# Shaping a nanobody against a PIG-L deacetylase

This site asks a binder to cover small hydrophobic side chains while accommodating the charged groups and exposed backbone around them. It lies on a PIG-L deacetylase family protein from Eubacteriales, where a helix runs beside a β-strand.

Target sequence: MNVLAIGAHPDDIDIYAGGTMLRYAARGDTVKFCVVTSGNIGHYDYDRAELAAKRKEEQLHAAAVVGAETLFLGMDERIVDDNPTRDAIVNAIRWADPDVIFTHWPDDSSVDHHVIGTIVKQALLCLKWKNQKTEYPPISKLPKVFFWEPNGGFHYQPEQYVDITDQMERKRAMLACHKSQVELEQDYMHAIEAMGMYRGLQAGYAYAEGFKAHLSFENPPDYKLLP

Starting nanobody (VHH): QVQLQESGGGLVQPGGSLRLSCAASGRTDNRYAASWFRQAPGKEREFVAVAFWSDGETFYADSVQGRFTVSRDDAKNTVYLQMNSLKPEDTAVYYCAIRIAPSEDLVRVYWGQGTQVTVSA

The two are predicted to dock like this:
């Protein structure tokens, strides 16, 4: 399978879906990351250009643990829901030619998470149309879309859980690659650990990541409870 | 485009050493990183080690830290994994992967076919 994860900032994919990406890679699936912004605002000690370069390297270190190809769109934080941004995300999806996409839940406190989650779910209609012109060609098979949880998990109940108990060591290694963020946030690693344990408790595992499926005419529900 | 061939695998006793080689052919300009993964029978593929050309950093899985070393010979387009103090749990097929940045926006990954390492008495 071709798996695409689209994150707003360096580290987002690793935080919310790193264990799931590790599981796909362990199966021998192709895993691709698209990182939309450079993350160039979120630090006290680096200027914007320094931070963008540093966070790009940090994300590449984390992607190496998965073995993921990575595409950087290089946008500044506080992205706008406009045609250039929509076209760039459609192009990234066409580049990956995915069977499944993971991205942000749109009801999130971060404007970047909200905008990206909204654009991705709306991009499905456009992927096959030749008149939506991008560098990469239209794709004929529409991917399934899953949303990972928002910041803090507030007002979010997962519909599907992925057991990541055996991936937690490697997930911690991915997260530790983001040194600019680990040094900035005293509880960074602890909070991500707690998130995994809480979703694990809900699902009957030591650790889990939680997701919701995007449902539409293009991606109808799959209600095969009894095969 | 880019083809990778691992070699240097084999049978070794516990406590022994092996050096794996990964020879790259084709277009290898703008090499960014080289990494090693492994997969034991009935187990997941797991990360072993990575070395970056961009900043000279190396990373190792906890299970191999201090025993394995990644190195390279750029003139030969070859990446190495030196494996010392080998244990039975190191038995796996070892894969190399080379990351190439054809542009500032994209890092691609190319995989080798794998080489078997068996550690047993």
């Amino acid at each position: 399978m071709n798996v695409l994860a689209i994150g707003a900032h360096p580290d987002d994919i690793d935080i919310y879906a790193g264990g799931t990406m590790l599981r796909y890679a362990a199966r021998g699936d192709t895993v691709k990351f698209c990182v939309v912004t450079s993350g160039n605002i979120g630090h006290y000690d680096y200027d914007r250009a320094e931070l963008a370069a540093k966070r790009k390297e940090e994300q590449l270190h984390a992607a190496a643990v998965v073995g993921a190809e990575t595409l950087f769109l290089g946008m500044d934080e506080r992205i706008v829901d406009d045609n250039p941004t929509r076209d760039a995300i459609v192009n990234a999806i066409r580049w990956a030619d995915p069977d499944v996409i993971f991205t942000h839940w749109p009801d999130d406190s971060s404007v970047d998470h909200h905008v990206i989650g909204t654009i991705v779910k709306q991009a499905l209609l456009c992927l096959k149309w030749k008149n939506q012109k991008t560098e990469y060609p239209p794709i004929s098979k529409l991917p399934k879309v899953f949303f990972w949880e928002p910041n803090g998990g507030f007002h979010y109940q997962p519909e599907q859980y992925v057991d990541i108990t055996d991936q937690m060591e490697r997930k911690r290694a991915m997260l530790a690659c983001h040194k600019s963020q680990v040094e900035l946030e005293q509880d960074y690693m602890h909070a991500i650990e707690a998130m995994g344990m809480y979703r694990g408790l809900q699902a009957g595992y030591a650790y889990a990541e939680g997701f919701k499926a995007h449902l539409s005419f293009e991606n109808p529900p799959d209600y095969k409870l009894l095969p | 485009q880019v083809q990778l061939q691992e070699s240097g695998g084999g049978l070794v006793q516990p406590g022994g050493s092996l050096r794996l080689s990964c020879a790259a052919s084709g277009r290898t300009d703008n090499r960014y990183a080289a990494s090693w993964f492994r997969q034991a029978p009935g187990k997941e593929r797991e990360f072993v080690a990575v070395a970056f050309w961009s900043d000279g950093e190396t990373f190792y899985a906890d299970s191999v830290q201090g025993r394995f070393t990644v190195s390279r010979d750029d003139a030969k387009n070859t990446v190495y994994l030196q494996m010392n103090s080998l244990k039975p749990e190191d038995t796996a097929v070892y894969y190399c992967a080379i990351r190439i940045a054809p542009s500032e926006d994209l890092v691609r990954v190319y995989w080798g076919q794998g080489t078997q390492v068996t550690v047993s008495a």

Numbering is sequential along each chain and follows no antibody scheme. The structures and binding effects described here may be plausible, but all are computed and none is measured.

At the start, the binder's CDR3 lies along the target strand from Glu69 to Phe72. CDR1 and CDR2 face the target helix around Glu57, Leu60 and His61, while framework Phe37 and Phe47 cover its end. Each variant is made from the incumbent, the best design so far, and compared with it.

## CDR3 and the target strand

The D105N swap changes binder Asp105, whose backbone hydrogen-bonds to that of target Phe72. The variant comes out ahead in the prediction and becomes the incumbent. Asn105 makes the same backbone bond, so the contacts do not explain the gain, though shedding a negative charge may contribute.

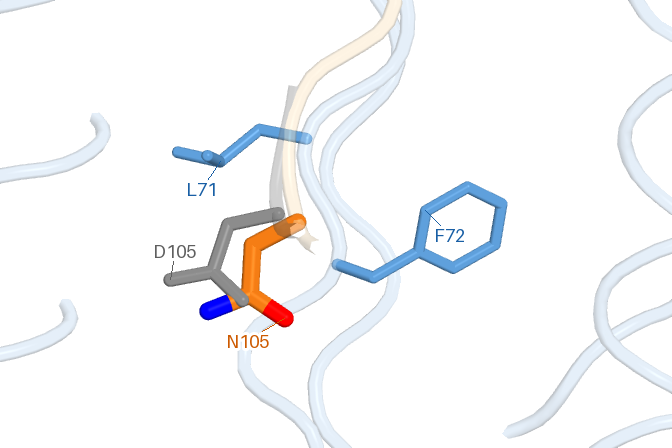
D105N is shown with target Leu71 and Phe72, with the old side chain in gray, the new one in orange and target residues in blue. Throughout, dashed lines are the polar contacts of just the one model drawn; some don't hold up in repeat predictions, and the text doesn't count them.

Binder Arg108 rests against target Glu69, and R108F puts an aromatic ring in its place. The calculation strongly disfavors this swap, and Arg108 stays. No reliable bound arrangement emerges, so there are no new contacts to inspect. A rigid, nonpolar ring may be a poor neighbor for the carboxylate.

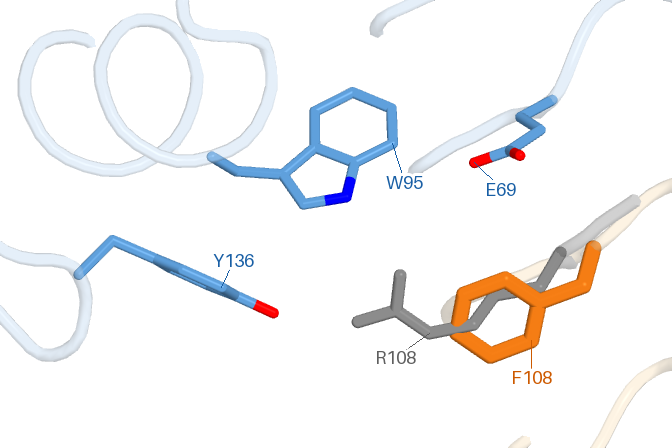
R108F is shown with target Glu69, Trp95 and Tyr136.

R99L replaces binder Arg99, which in the incumbent touches target Ala64 and hydrogen-bonds to the backbone of Ala68. The swap is predicted to be beneficial and is carried forward. Leu99 keeps the Ala64 contact without the hydrogen bond, and binder Arg45 gains a bond to the backbone of target Ala25. Leucine plausibly covers the alanine methyl group without the cost of burying a charge.

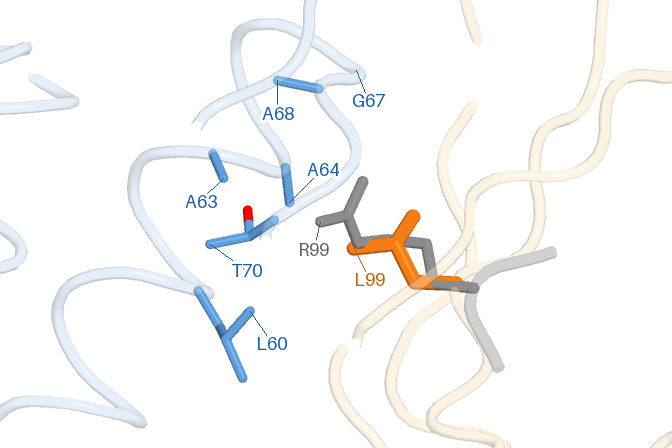
R99L appears among target Leu60, Ala63, Ala64, Gly67, Ala68 and Thr70.

Binder Leu106 nestles against target Leu71 and Trp95, and L106W enlarges it. This variant falls far behind in the prediction and is dropped. Trp106 still meets Trp95 but loses Leu71, and the backbone bond from binder Val109 to target Glu69 disappears. The indole is probably too bulky and disturbs the loop's fit along the strand.

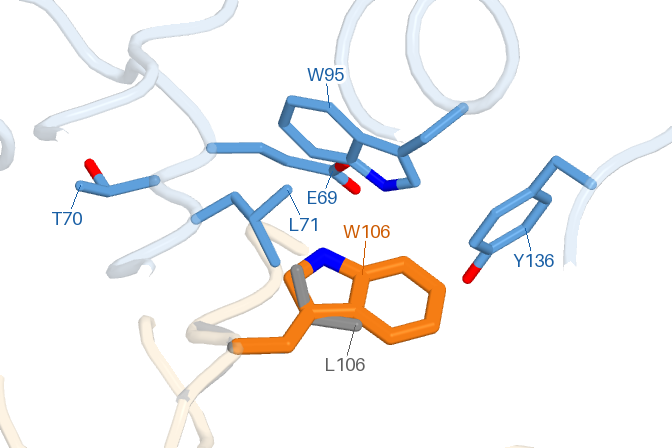
L106W is drawn with target Glu69, Thr70, Leu71, Trp95 and Tyr136.

## CDR2 and its polar neighbors

D55E lengthens binder Asp55, which hydrogen-bonds to target His61 while sitting near the like charge of target Glu57. The swap is expected to hurt, so the incumbent stands. Glu55 remains near that charge but loses the histidine bond, suggesting that the extra methylene misplaces the carboxylate.

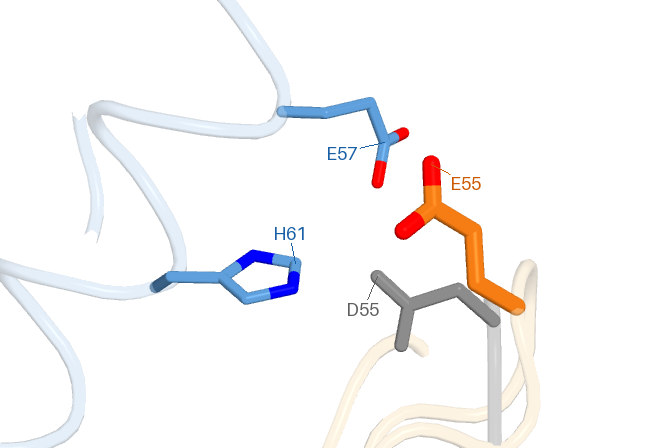
D55E is shown beside target Glu57 and His61.

The binder's own Glu57 forms a salt bridge with target Lys179, and E57R reverses its charge. The variant is disfavored by the calculation and set aside. Arg57 lies against Lys179, likely turning attraction into repulsion. Binder Asp55 also loses its contacts with target His61 and Glu57, and binder Arg45 its bond to target Ala25.

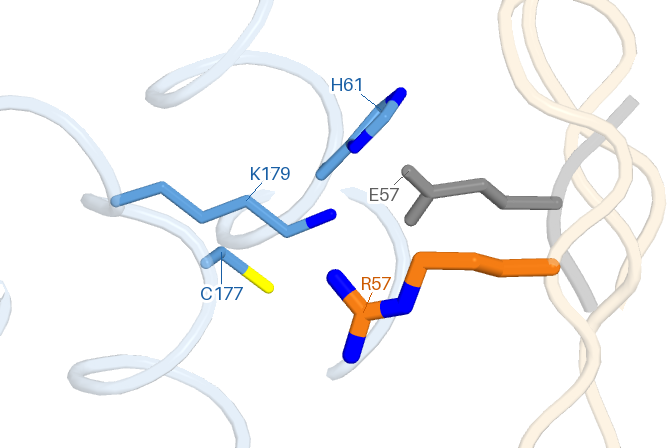
E57R is shown with target His61, Cys177 and Lys179.

D55L removes the charge from binder Asp55, the residue bonded to target His61 and close to target Glu57. It is predicted to be deleterious and is not kept. Leu55 finds no lasting partner, although binder Phe37 and Phe52 gain contacts with target Val65 and Leu60, respectively. Relieving the repulsion apparently does not repay the lost hydrogen bond.

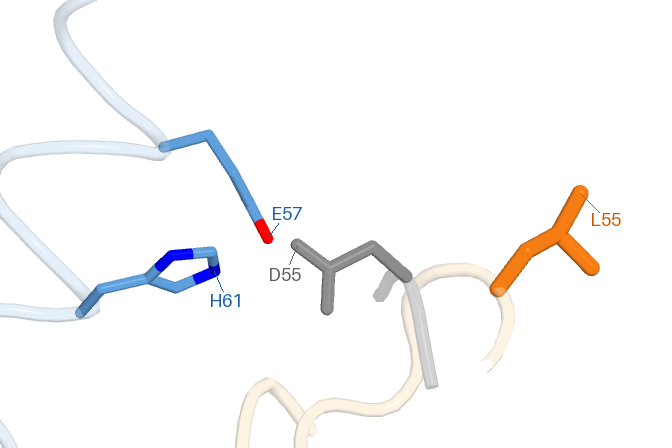
D55L appears next to target Glu57 and His61.

## The helix face and the turn into the strand

One variant combines D55I with V109A. Binder Asp55 bonds to target His61, while binder Val109 lies against target Glu69 and hydrogen-bonds to it through its own backbone. The pair is predicted to be severely damaging, and neither swap is retained. Ile55 only grazes His61, and Ala109 hardly reaches target Gly67 and Glu69. Binder Ser54 picks up a bond to His61, but binder Phe37 loses target Val66 and binder Arg45 loses target Ala25. Both sites seem to loosen, and the blame cannot be divided between them.

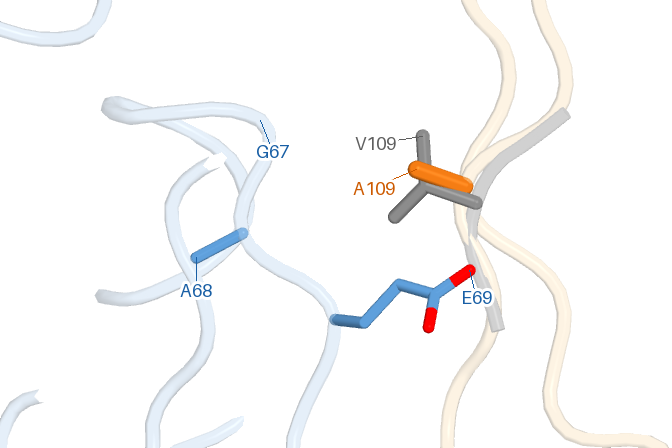
V109A is shown with target Gly67, Ala68 and Glu69.

S54L replaces binder Ser54, a hydrogen-bond partner of target Glu57. The swap is predicted to be neutral, and the incumbent keeps serine. Leu54 merely brushes that glutamate, while binder Val109 gains contact with target Ala68. Either the serine bond is worth little or the new packing offsets its loss.

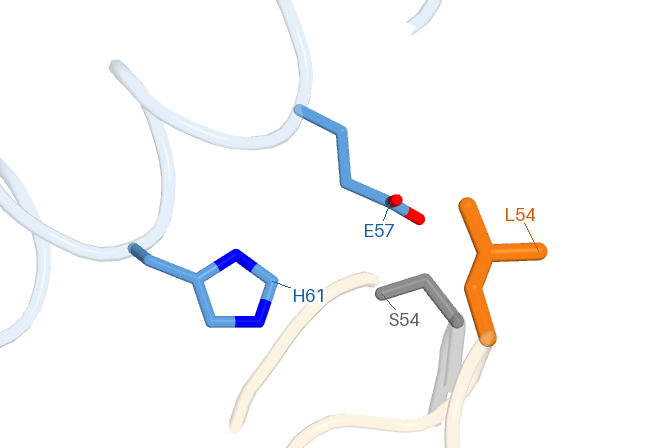
S54L is drawn beside target Glu57 and His61.

D55F puts a ring where binder Asp55 bonds to target His61. It comes out behind in the prediction, so aspartate remains. Phe55 leans on target Glu57 and cannot replace the histidine bond. Every replacement tried here loses that bond, making it the likely common cause.

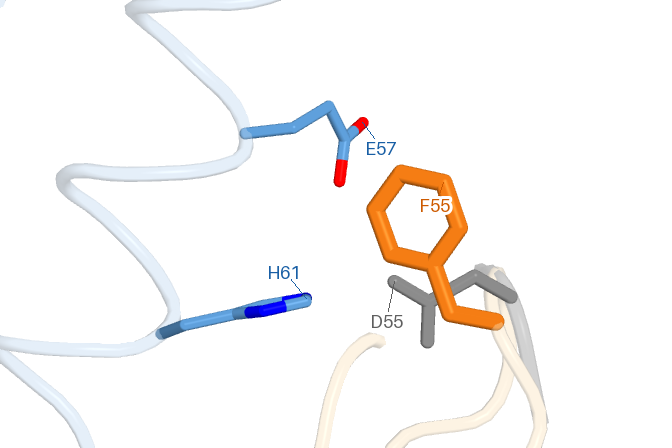
D55F is shown with target Glu57 and His61.

With R108N, binder Arg108, which lies along target Glu69, becomes a short, neutral amide. The change is predicted to be tolerated, with no clear gain, and is not adopted. Asn108 scarcely contacts Glu69, and binder Tyr32 gains a hydrogen bond to target His61. The positive charge thus seems dispensable, which points to phenylalanine's bulk or hydrophobicity as the earlier problem.

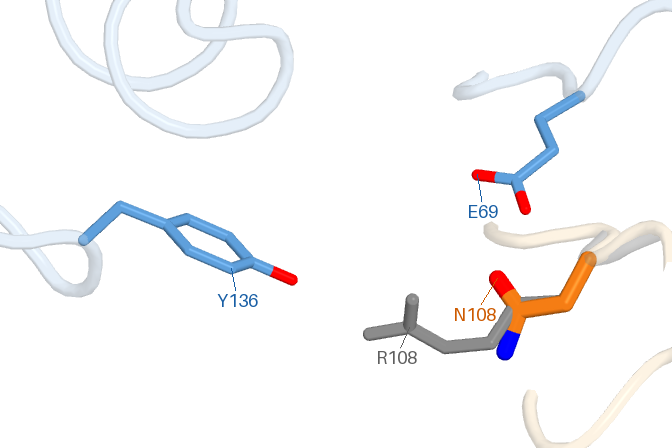
R108N appears with target Glu69 and Tyr136.

Y32N and R108Y come together. Binder Tyr32 covers target Glu57 and Leu60 and bonds to that glutamate's backbone, while binder Arg108 touches target Glu69. The calculation heavily disfavors the combination, leaving the incumbent in place. Asn32 and Tyr108 make only glancing contact with Leu60 and Glu69, respectively, and binder Asp55 loses its bond to target His61. The result fits a poor tolerance for aromatic rings at binder position 108, but lost packing at position 32 could matter as much.

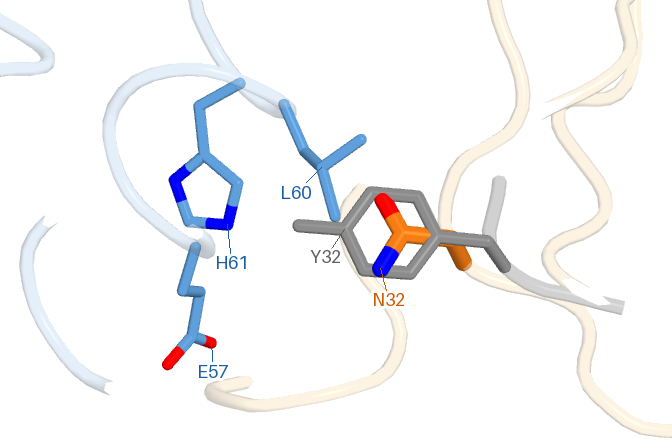
Y32N is shown with target Glu57, Leu60 and His61.

## Around target Leu60 and His61

Y32H and S54D alter two binder residues that hydrogen-bond to target Glu57, with Tyr32 also resting on it and on target Leu60. Together they are predicted to be advantageous, and both enter the incumbent. His32 retains the Leu60 contact. Asp54 presses against target His61 and hydrogen-bonds to it, despite the nearby charge of target Glu57, while binder Asp55 gives up both neighbors. Binder Ser35 gains a bond to the backbone of target Ala64, binder Val109 reaches target Ala68, and binder Arg45 loses its bond to target Ala25. Asp54 appears to take over the role of Asp55, although neither swap can be credited alone.

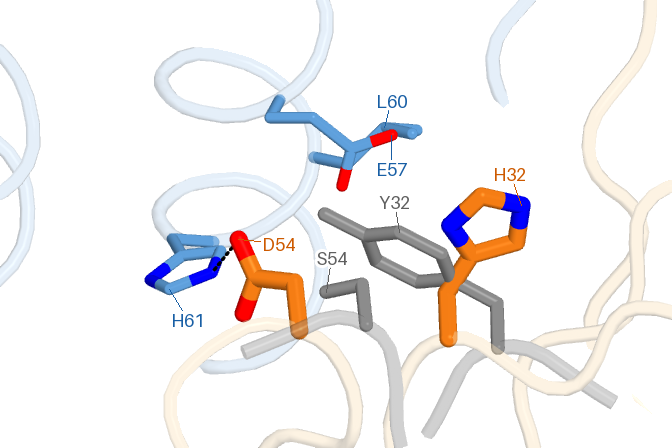
Y32H and S54D are drawn with target Glu57, Leu60 and His61.

F52Y adds a hydroxyl to binder Phe52, whose ring sits against target His61. The swap is expected to help and is kept. Tyr52 preserves the packing and adds a hydrogen bond to the His61 backbone, while binder Asp54 now also rests on target Glu57. The gain probably comes from adding a polar contact without sacrificing the ring's fit.

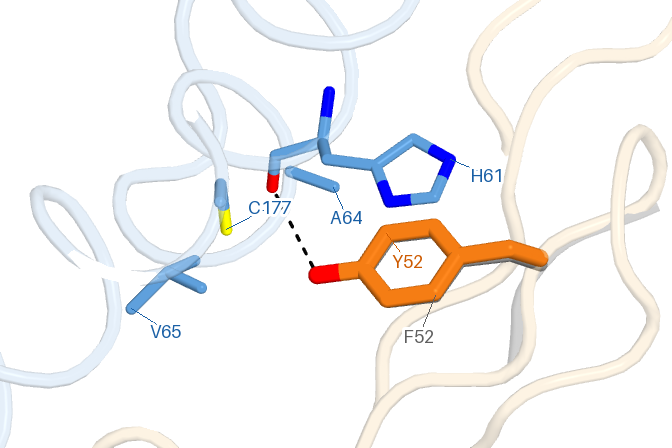
F52Y is shown with target His61, Ala64, Val65 and Cys177.

## The whole interface

The best design carries Y32H, F52Y, S54D, R99L and D105N. It comes out far ahead of the starting nanobody in the prediction, with a confidently modelled interface.

Final sequence: QVQLQESGGGLVQPGGSLRLSCAASGRTDNRHAASWFRQAPGKEREFVAVAYWDDGETFYADSVQGRFTVSRDDAKNTVYLQMNSLKPEDTAVYYCAILIAPSENLVRVYWGQGTQVTVSA

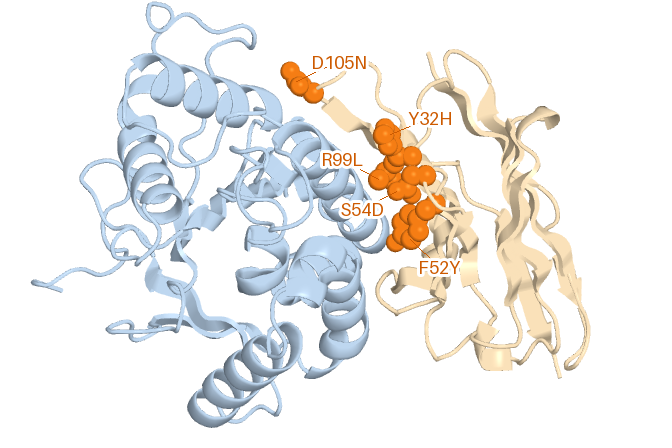
The final complex is shown with the target in pale blue, the binder in pale orange and side chains that differ from the start as orange spheres.

Along the strand, the predictions favor a CDR3 whose Asn105, Val107 and Val109 use their backbones to bond to target Phe72, Thr70 and Glu69. They favor medium-sized aliphatic side chains nearby, with binder Leu106 on target Leu71 and Trp95, and binder Leu99 on target Ala64.

On the helix, they favor binder Tyr52 against target His61, a short carboxylate at binder position 54 or 55 bonded to that histidine, and probably a ring at binder position 32 over target Leu60. Framework Phe37 and Phe47, never varied, cover the helix end. Binder position 57 is best left acidic, facing target Lys179.

The predictions argue against tryptophan at binder position 106, aromatic rings at 108, arginine at 57, and removing the aspartate bond to target His61 without another aspartate to take it over.